Replacements in a minibinder against a DUF551 protein

The target was a DUF551 domain-containing protein from Faecalibacterium prausnitzii.

Target sequence: MSERMIIDALPARNNILLGIVATNTGNAVVDAMIRGAFRACLEELDDAPKVEVQEWRRASDPPPTHNETWNDGNETYSGETSMKVWAHCADGTQHEAHYEIHDGTGQWFVEGQDDRFDEHGNVTHWMYYPAAPKD

Starting binder sequence: DRDRDRDRDGDRSFRRIRYRRLRRELDERGIRRRDDIREFLAEHGVDEEDFALTHVMELNSNGEISLDQARILKNLAEEGDYSPVLN

Co-folded model of the target and the binder:
């Protein structure tokens, strides 16, 4: 079977934990058996494979950056730059972009825009590109 | 690897960094009159329209102005009216 179900495990996990805490039948042996069953479910949930979920992230929480130094023939520049990401812009469109930090100031760069003016406006959200497809 | 691809994005980064540094210098020196700003930019080989448009984009990027406001300022700058942007 190649299909799989992907779920948000946190609500399920929290409900199992509440079941453990709330167990009280008045019989200590029965209570221990019930808590044991809940713990087994919790272990199965915690052992399940984890899947990265593509979610929109706020532009104020930018992608990770790494240090770079480069030279334009006259001056040496240094700063931090991010990987390319998928970005949502203020005009409601989506484009490839990246984030740079220079002199303590961060700025988004949207691919394919005039270097003087970005017609799409500021980046509001972003997400990582998905992993390469499997063959 | 410290060298990144020197495509269009790299050129945009150098230009924006340089113009941001020049804007700081204008502010630090108190240069605010259009004729004085023009003279300063000419001394640095910087086009006044390019400088103004880059500033409008940064104001929008920082959330200081909306996209609609940025488009108004862009149109004024393209008509040669830089006063709202450069001051």

Every structure and effect on binding described here was computed, and none was measured.

We began with R24E/E58V in the binder, and predicted binding was reduced. In the first helix, Arg24 had formed a salt bridge with the target's Asp103, while Glu58 only grazed its Gln107. The new complex could not be modelled reliably, but a glutamate facing Asp103 would plausibly turn attraction into repulsion.

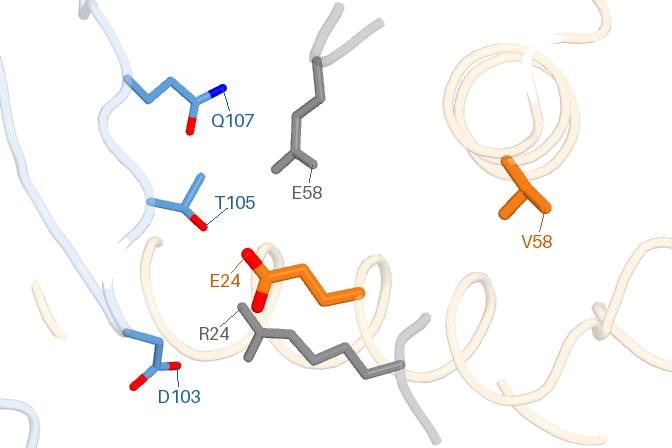
R24E/E58V overlaid on the parent pose near target Asp103 and Gln107, with old side chains gray, new ones orange and target residues blue. In every panel, a dashed line is a polar contact in that particular model; the description keeps to bonds found in a majority of the models.

With R12P/M57S, predicted binding was essentially unchanged. The binder's Arg12 had rested on the target's Phe109, Gln113 and Asp115, and its Met57 on Phe117 and Asp118. The new pose was uncertain, and the contacts don't explain why this was tolerated. We kept the starting sequence.

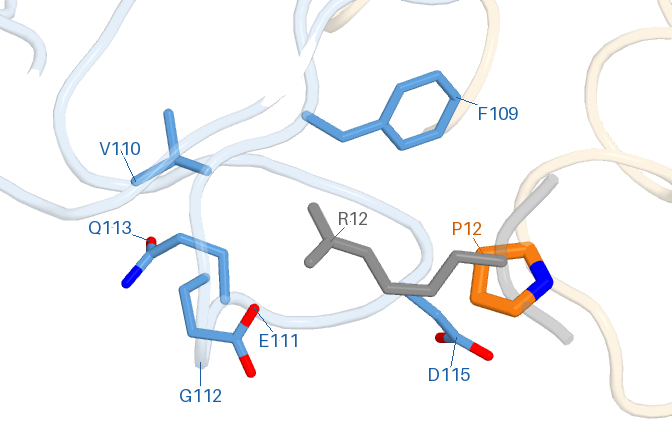
R12P beside target Phe109, Gln113 and Asp115.

R16G/R20K/R21K/A70L was predicted to impair binding. Arg16 had packed against the target's Gln107 and Phe109 and hydrogen-bonded to its Trp108 backbone. Arg20 had bonded to target Gln107, and Ala70 had touched target Phe117. No dependable pose emerged, but glycine removes a side chain and tends to loosen a helix, making R16G a reasonable suspect.

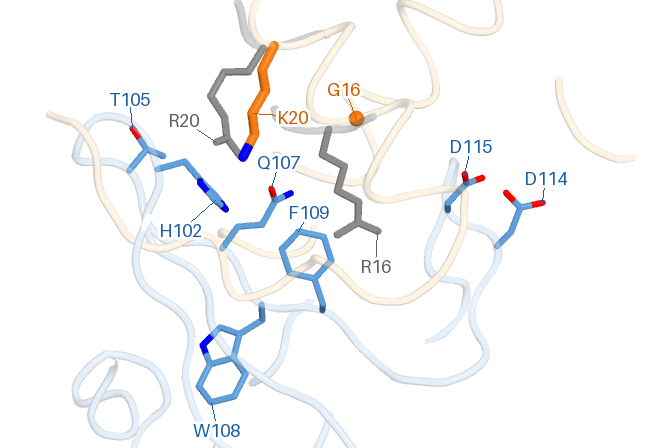
R16G/R20K overlaid on the parent pose near target Gln107, Trp108 and Phe109.

Next came R8K/S13R/R20M/N60Q, and predicted binding was greatly improved. Ser13 had only hydrogen-bonded to the target's Glu100. Arg13 formed a salt bridge there and also lay against target Trp70, His102 and Phe109. Notice how arginine suits an acid surrounded by rings: it offers both a positive charge and a long surface for packing.

The binder's Lys8 and Gln60 made only glancing contacts, and Met20 lost its predecessor's hold on target Thr105 and Gln107. The pose also shifted, giving binder Arg12 a salt bridge to target Asp118. Arg13 seems the likeliest contributor, though it was never introduced alone. This design became the parent sequence.

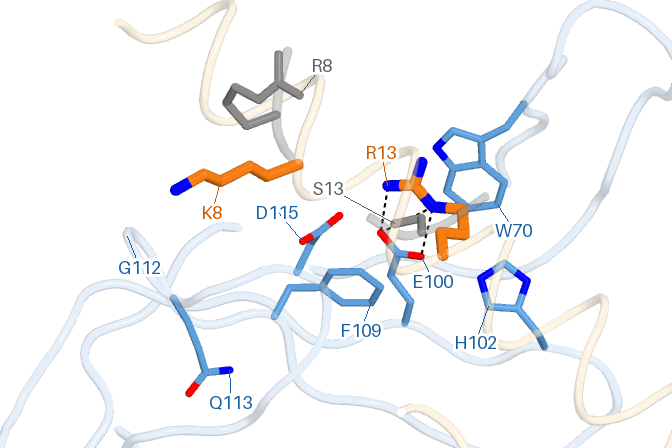
S13R/R8K with target Trp70, Glu100, His102, Phe109 and Asp115.

Adding R18F/T54Y improved predicted binding again. Neither old residue had a steady target contact, and Phe18 gained none. But Tyr54, in the third helix, packed on the target's Arg116 and hydrogen-bonded to its Asp115 backbone, probably because tyrosine reaches farther than threonine. Binder Arg12 also gained bonds to the target's Asp114 and Asp115 backbone, although Arg15 lost its salt bridge to that Asp115. Both replacements entered the parent sequence.

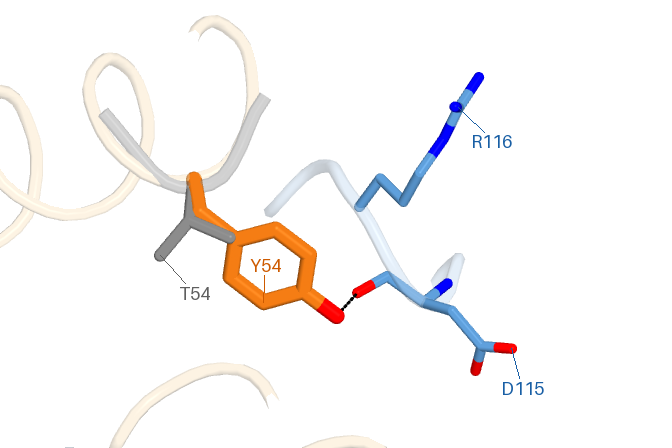
T54Y beside target Asp115 and Arg116.

For R12E/R13F/R24K/K74F, predicted binding was sharply reduced, with no trustworthy pose. The binder's Arg12 and Arg13 had paired with target Asp118 and Glu100. Glutamate reversed one charge and phenylalanine erased the other, which probably suited this acidic surface poorly.

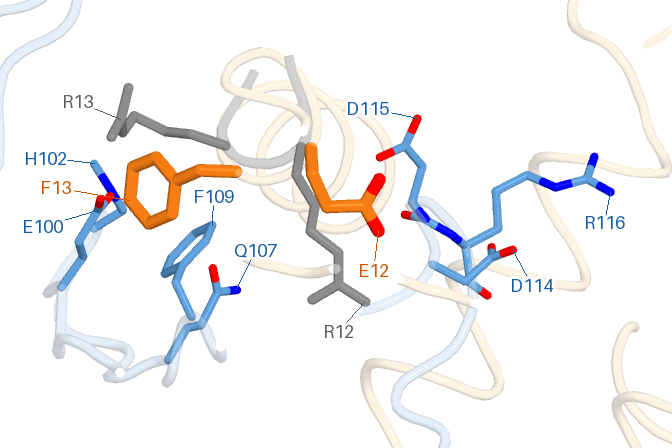
R13F/R12E overlaid on the parent pose near target Glu100, Phe109 and Asp115.

M20L/Y54W/L67Y/K74R was predicted to impair binding severely. Leu20, Tyr67 and Arg74 all still packed on the target. Trp54, however, lost the tyrosine's contacts with target Asp115 and Arg116, and binder Arg12 lost its salt bridge to target Asp118. A larger ring, lacking the hydroxyl, may have been a poor substitute at position 54.

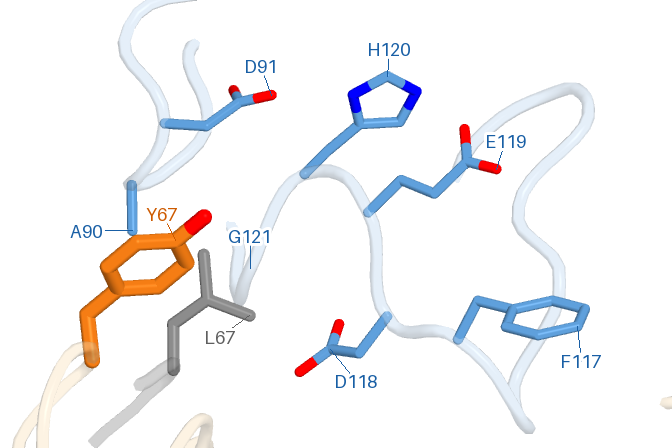
L67Y near target Ala90, Asp91 and Gly121.

R13D/F14R/I17Y/Q60L also reduced predicted binding greatly. Phe14 had nestled against the target's Trp70 and Tyr77, Ile17 against its Tyr77 and His102, and Gln60 had by now bonded to its Asp118 backbone. The new pose was unresolved, but putting an acid near target Glu100 while disturbing that nonpolar packing could explain the loss.

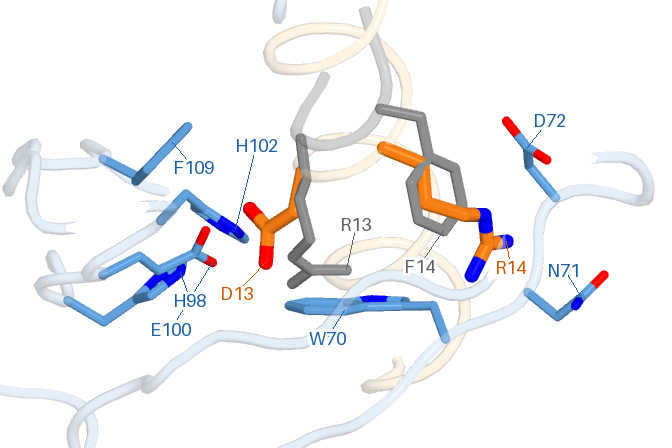
R13D/F14R near target Trp70, Glu100 and His102.

With R13K/E49F/L53M/G63M, predicted binding fell steeply, and the binder could not be placed with confidence. Lysine kept the charge at position 13 but lacks arginine's flat tip for lying on rings. Phenylalanine also removed the acid with which Glu49 had paired with target Arg116, where Leu53 had packed too. Either loss could have mattered.

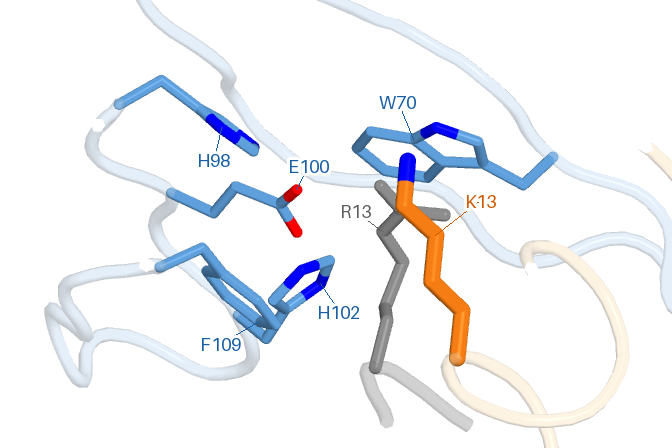
R13K overlaid on the parent pose near target Trp70, Glu100 and Phe109.

R12P/S61R was predicted to impair binding strongly. Pro12 still touched the target's Phe109 but lost the arginine's bonds to the backbone of target Asp114, Asp115 and Phe117, and its salt bridge to Asp118. Binder Arg61 took over that bridge, apparently without compensating. Recall that R12P was tolerated in an earlier pair, when Arg12 had yet to form this network and perhaps had less to lose.

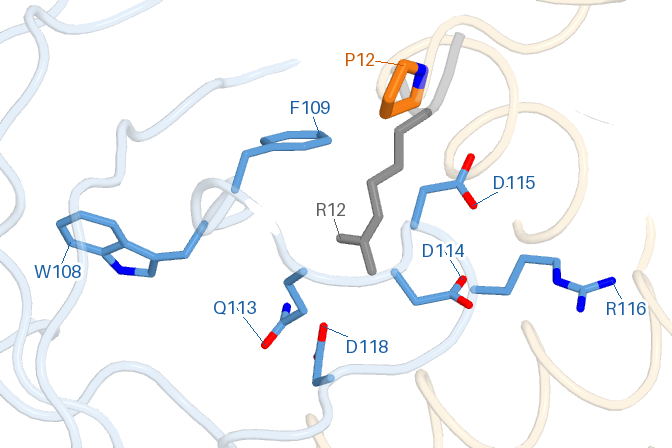
R12P beside target Phe109, Asp114, Asp115 and Asp118.

Under D36A/M57S, predicted binding was greatly reduced. Position 36 had no steady target contact before or after. Met57 had spread across the target's Arg116, Phe117 and Asp118, whereas Ser57 only hydrogen-bonded to Asp118, and binder Arg12 lost bonds to the same loop. Methionine's packing had probably become more valuable since the starting design, where M57S was tolerated alongside R12P.

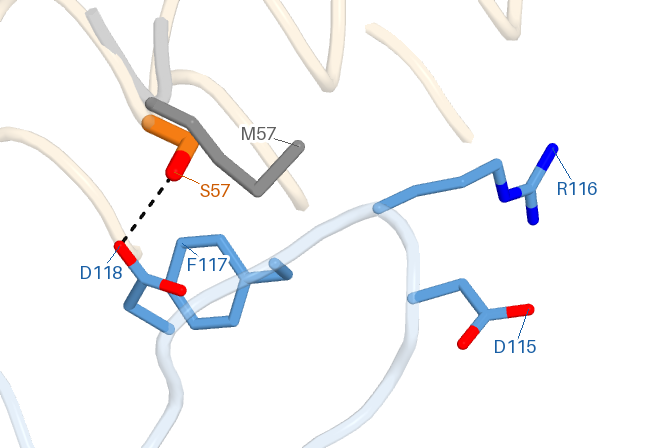
M57S beside target Arg116, Phe117 and Asp118.

D11N/R12P brought a large reduction in predicted binding. Position 11 made no steady contact either way, while Pro12 merely rested on target Asp115. Binder Ile17 also slipped off target Tyr77. Proline cannot donate hydrogen bonds and can distort a helix, so its effects may have spread.

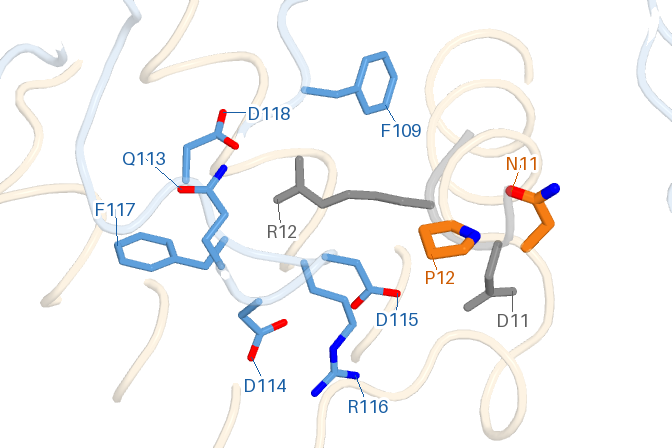
R12P/D11N near target Phe109, Asp115 and Asp118.

K8R/R13S/F14R/L67E was predicted to impair binding heavily and gave no reliable pose. Returning to serine gave up the side chain that had reached the target's Trp70 and Phe109. Meanwhile, charges replaced Phe14 and Leu67, the latter putting an acid where leucine had touched target Asp91. Any of these might have contributed.

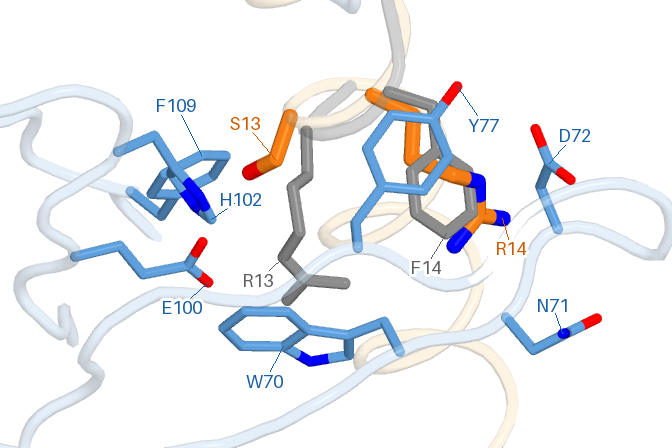
R13S/F14R overlaid on the parent pose near target Trp70, Tyr77 and Glu100.

With R12P/N62E, predicted binding was reduced, though less drastically. Pro12 packed on the target's Phe109 and Asp115 without the arginine's polar bonds, which likely accounted for the loss. Position 62 stayed clear of the target, so the contacts don't tell us why this pair suffered less.

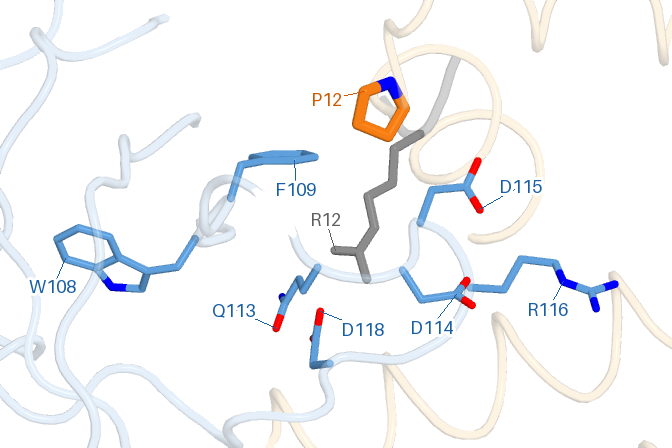
R12P near target Phe109, Asp115 and Asp118.

R12K/R16M/L67E/A70G reduced predicted binding markedly. Lys12 bonded to the target's Trp108 backbone instead of its Asp114 loop, and Met16 kept packing but lost the polar bonds, so neither paired with target Asp118. In the binder's fourth helix, Glu67 and Gly70 lost their packing. A positive charge at position 12 apparently could not sustain this interface.

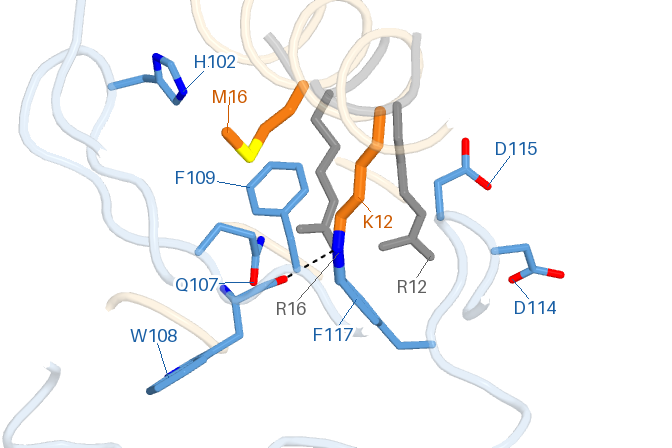
R12K/R16M near target Gln107, Trp108, Phe109 and Asp115.

R12N/E49D, too, was predicted to impair binding greatly. The pose was uncertain, but both replacements shortened side chains that had formed salt bridges, to target Asp118 and Arg116 respectively. Asparagine also lacks the charge, and aspartate may have lacked the reach.

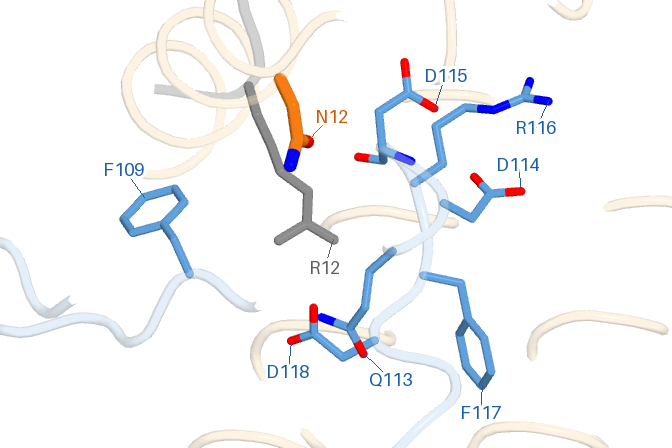
R12N near target Asp114, Asp115 and Asp118.

For D5E/R12M, predicted binding was much reduced. Position 5 remained without a steady contact. Met12 preserved packing on the target's Phe109 but none of the arginine's hydrogen bonds or its salt bridge. This suggests that arginine's polar tip mattered, beyond its length.

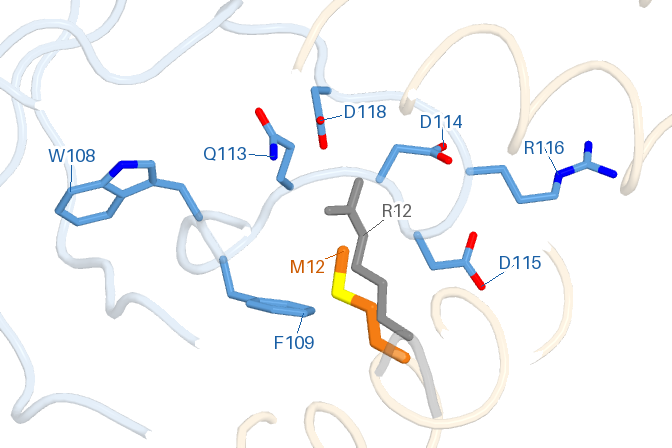
R12M beside target Phe109, Asp115 and Asp118.

E49D/Q60T reduced predicted binding substantially. Asp49 no longer held the target's Arg116. Thr60 touched target Gly121 but lost the hydrogen bonds to its Asp118 and Asn122, and binder Arg12 lost backbone bonds as well. The chemistry was similar, so shorter reach is a plausible explanation.

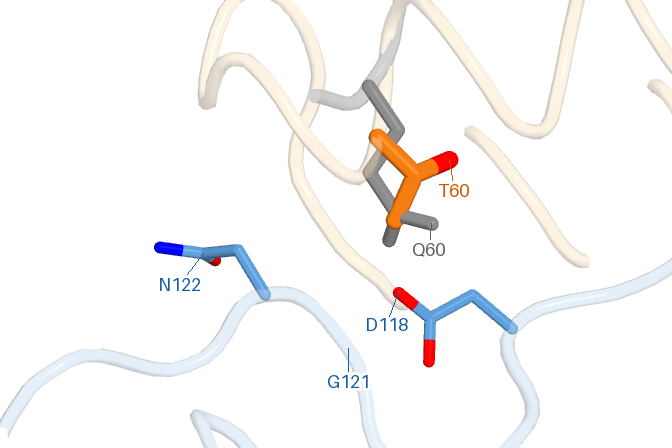
Q60T near target Asp118, Gly121 and Asn122.

With F14V/I17L/Y54I/M57D, predicted binding was greatly reduced, and the model settled on no clear pose. Valine and isoleucine removed the rings that had met target Trp70 and Arg116, while aspartate placed a negative charge near target Asp118. Poorer packing and repulsion may both have played a part.

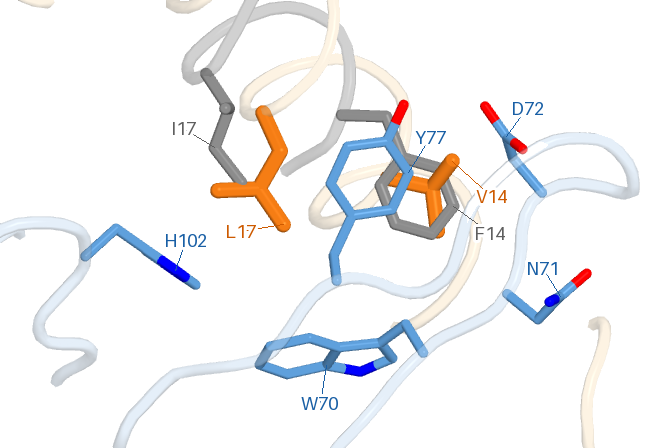
F14V/I17L near target Trp70, Tyr77 and His102.

The best design overall was therefore the parent sequence carrying R8K/S13R/R18F/R20M/T54Y/N60Q. Its predicted binding was greatly improved over the start, and its interface was modelled with confidence.

Final binder sequence: DRDRDRDKDGDRRFRRIFYMRLRRELDERGIRRRDDIREFLAEHGVDEEDFALYHVMELQSNGEISLDQARILKNLAEEGDYSPVLN

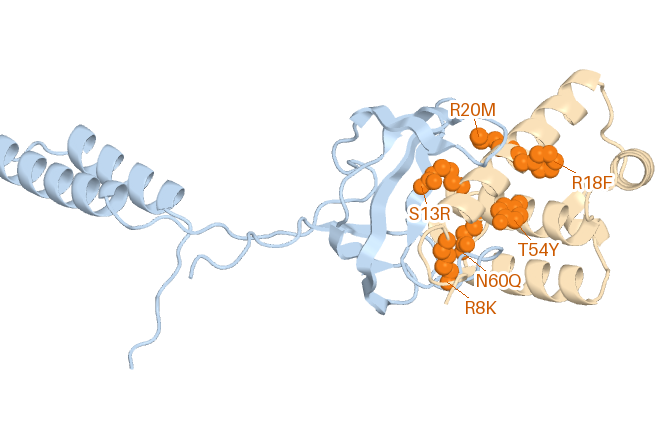
The final complex, with the target pale blue, the binder pale orange and side chains that differ from the start as orange spheres.

So what does this target want? Remembering that replacements always came in groups, the predictions favored arginines along the binder's first helix. Arg12 and Arg16 served the target's Asp118 and nearby backbone, Arg13 its Glu100 and surrounding rings, and Arg24 its Asp103. Beside them, an aromatic at binder position 14 and a nonpolar side chain at 17 covered the target's Trp70, Tyr77 and His102.

On the third helix, the predictions favored side chains with reach: Glu49 and Tyr54 for target Arg116, Met57 for packing across that loop, and Gln60 for bonding to its backbone. Binder Leu67 and Ala70 added nonpolar contact from the fourth helix. They argued against facing the target's acids with more acids, shortening these side chains, putting proline or glycine in the first helix's binding face, or assuming that lysine could stand in for arginine.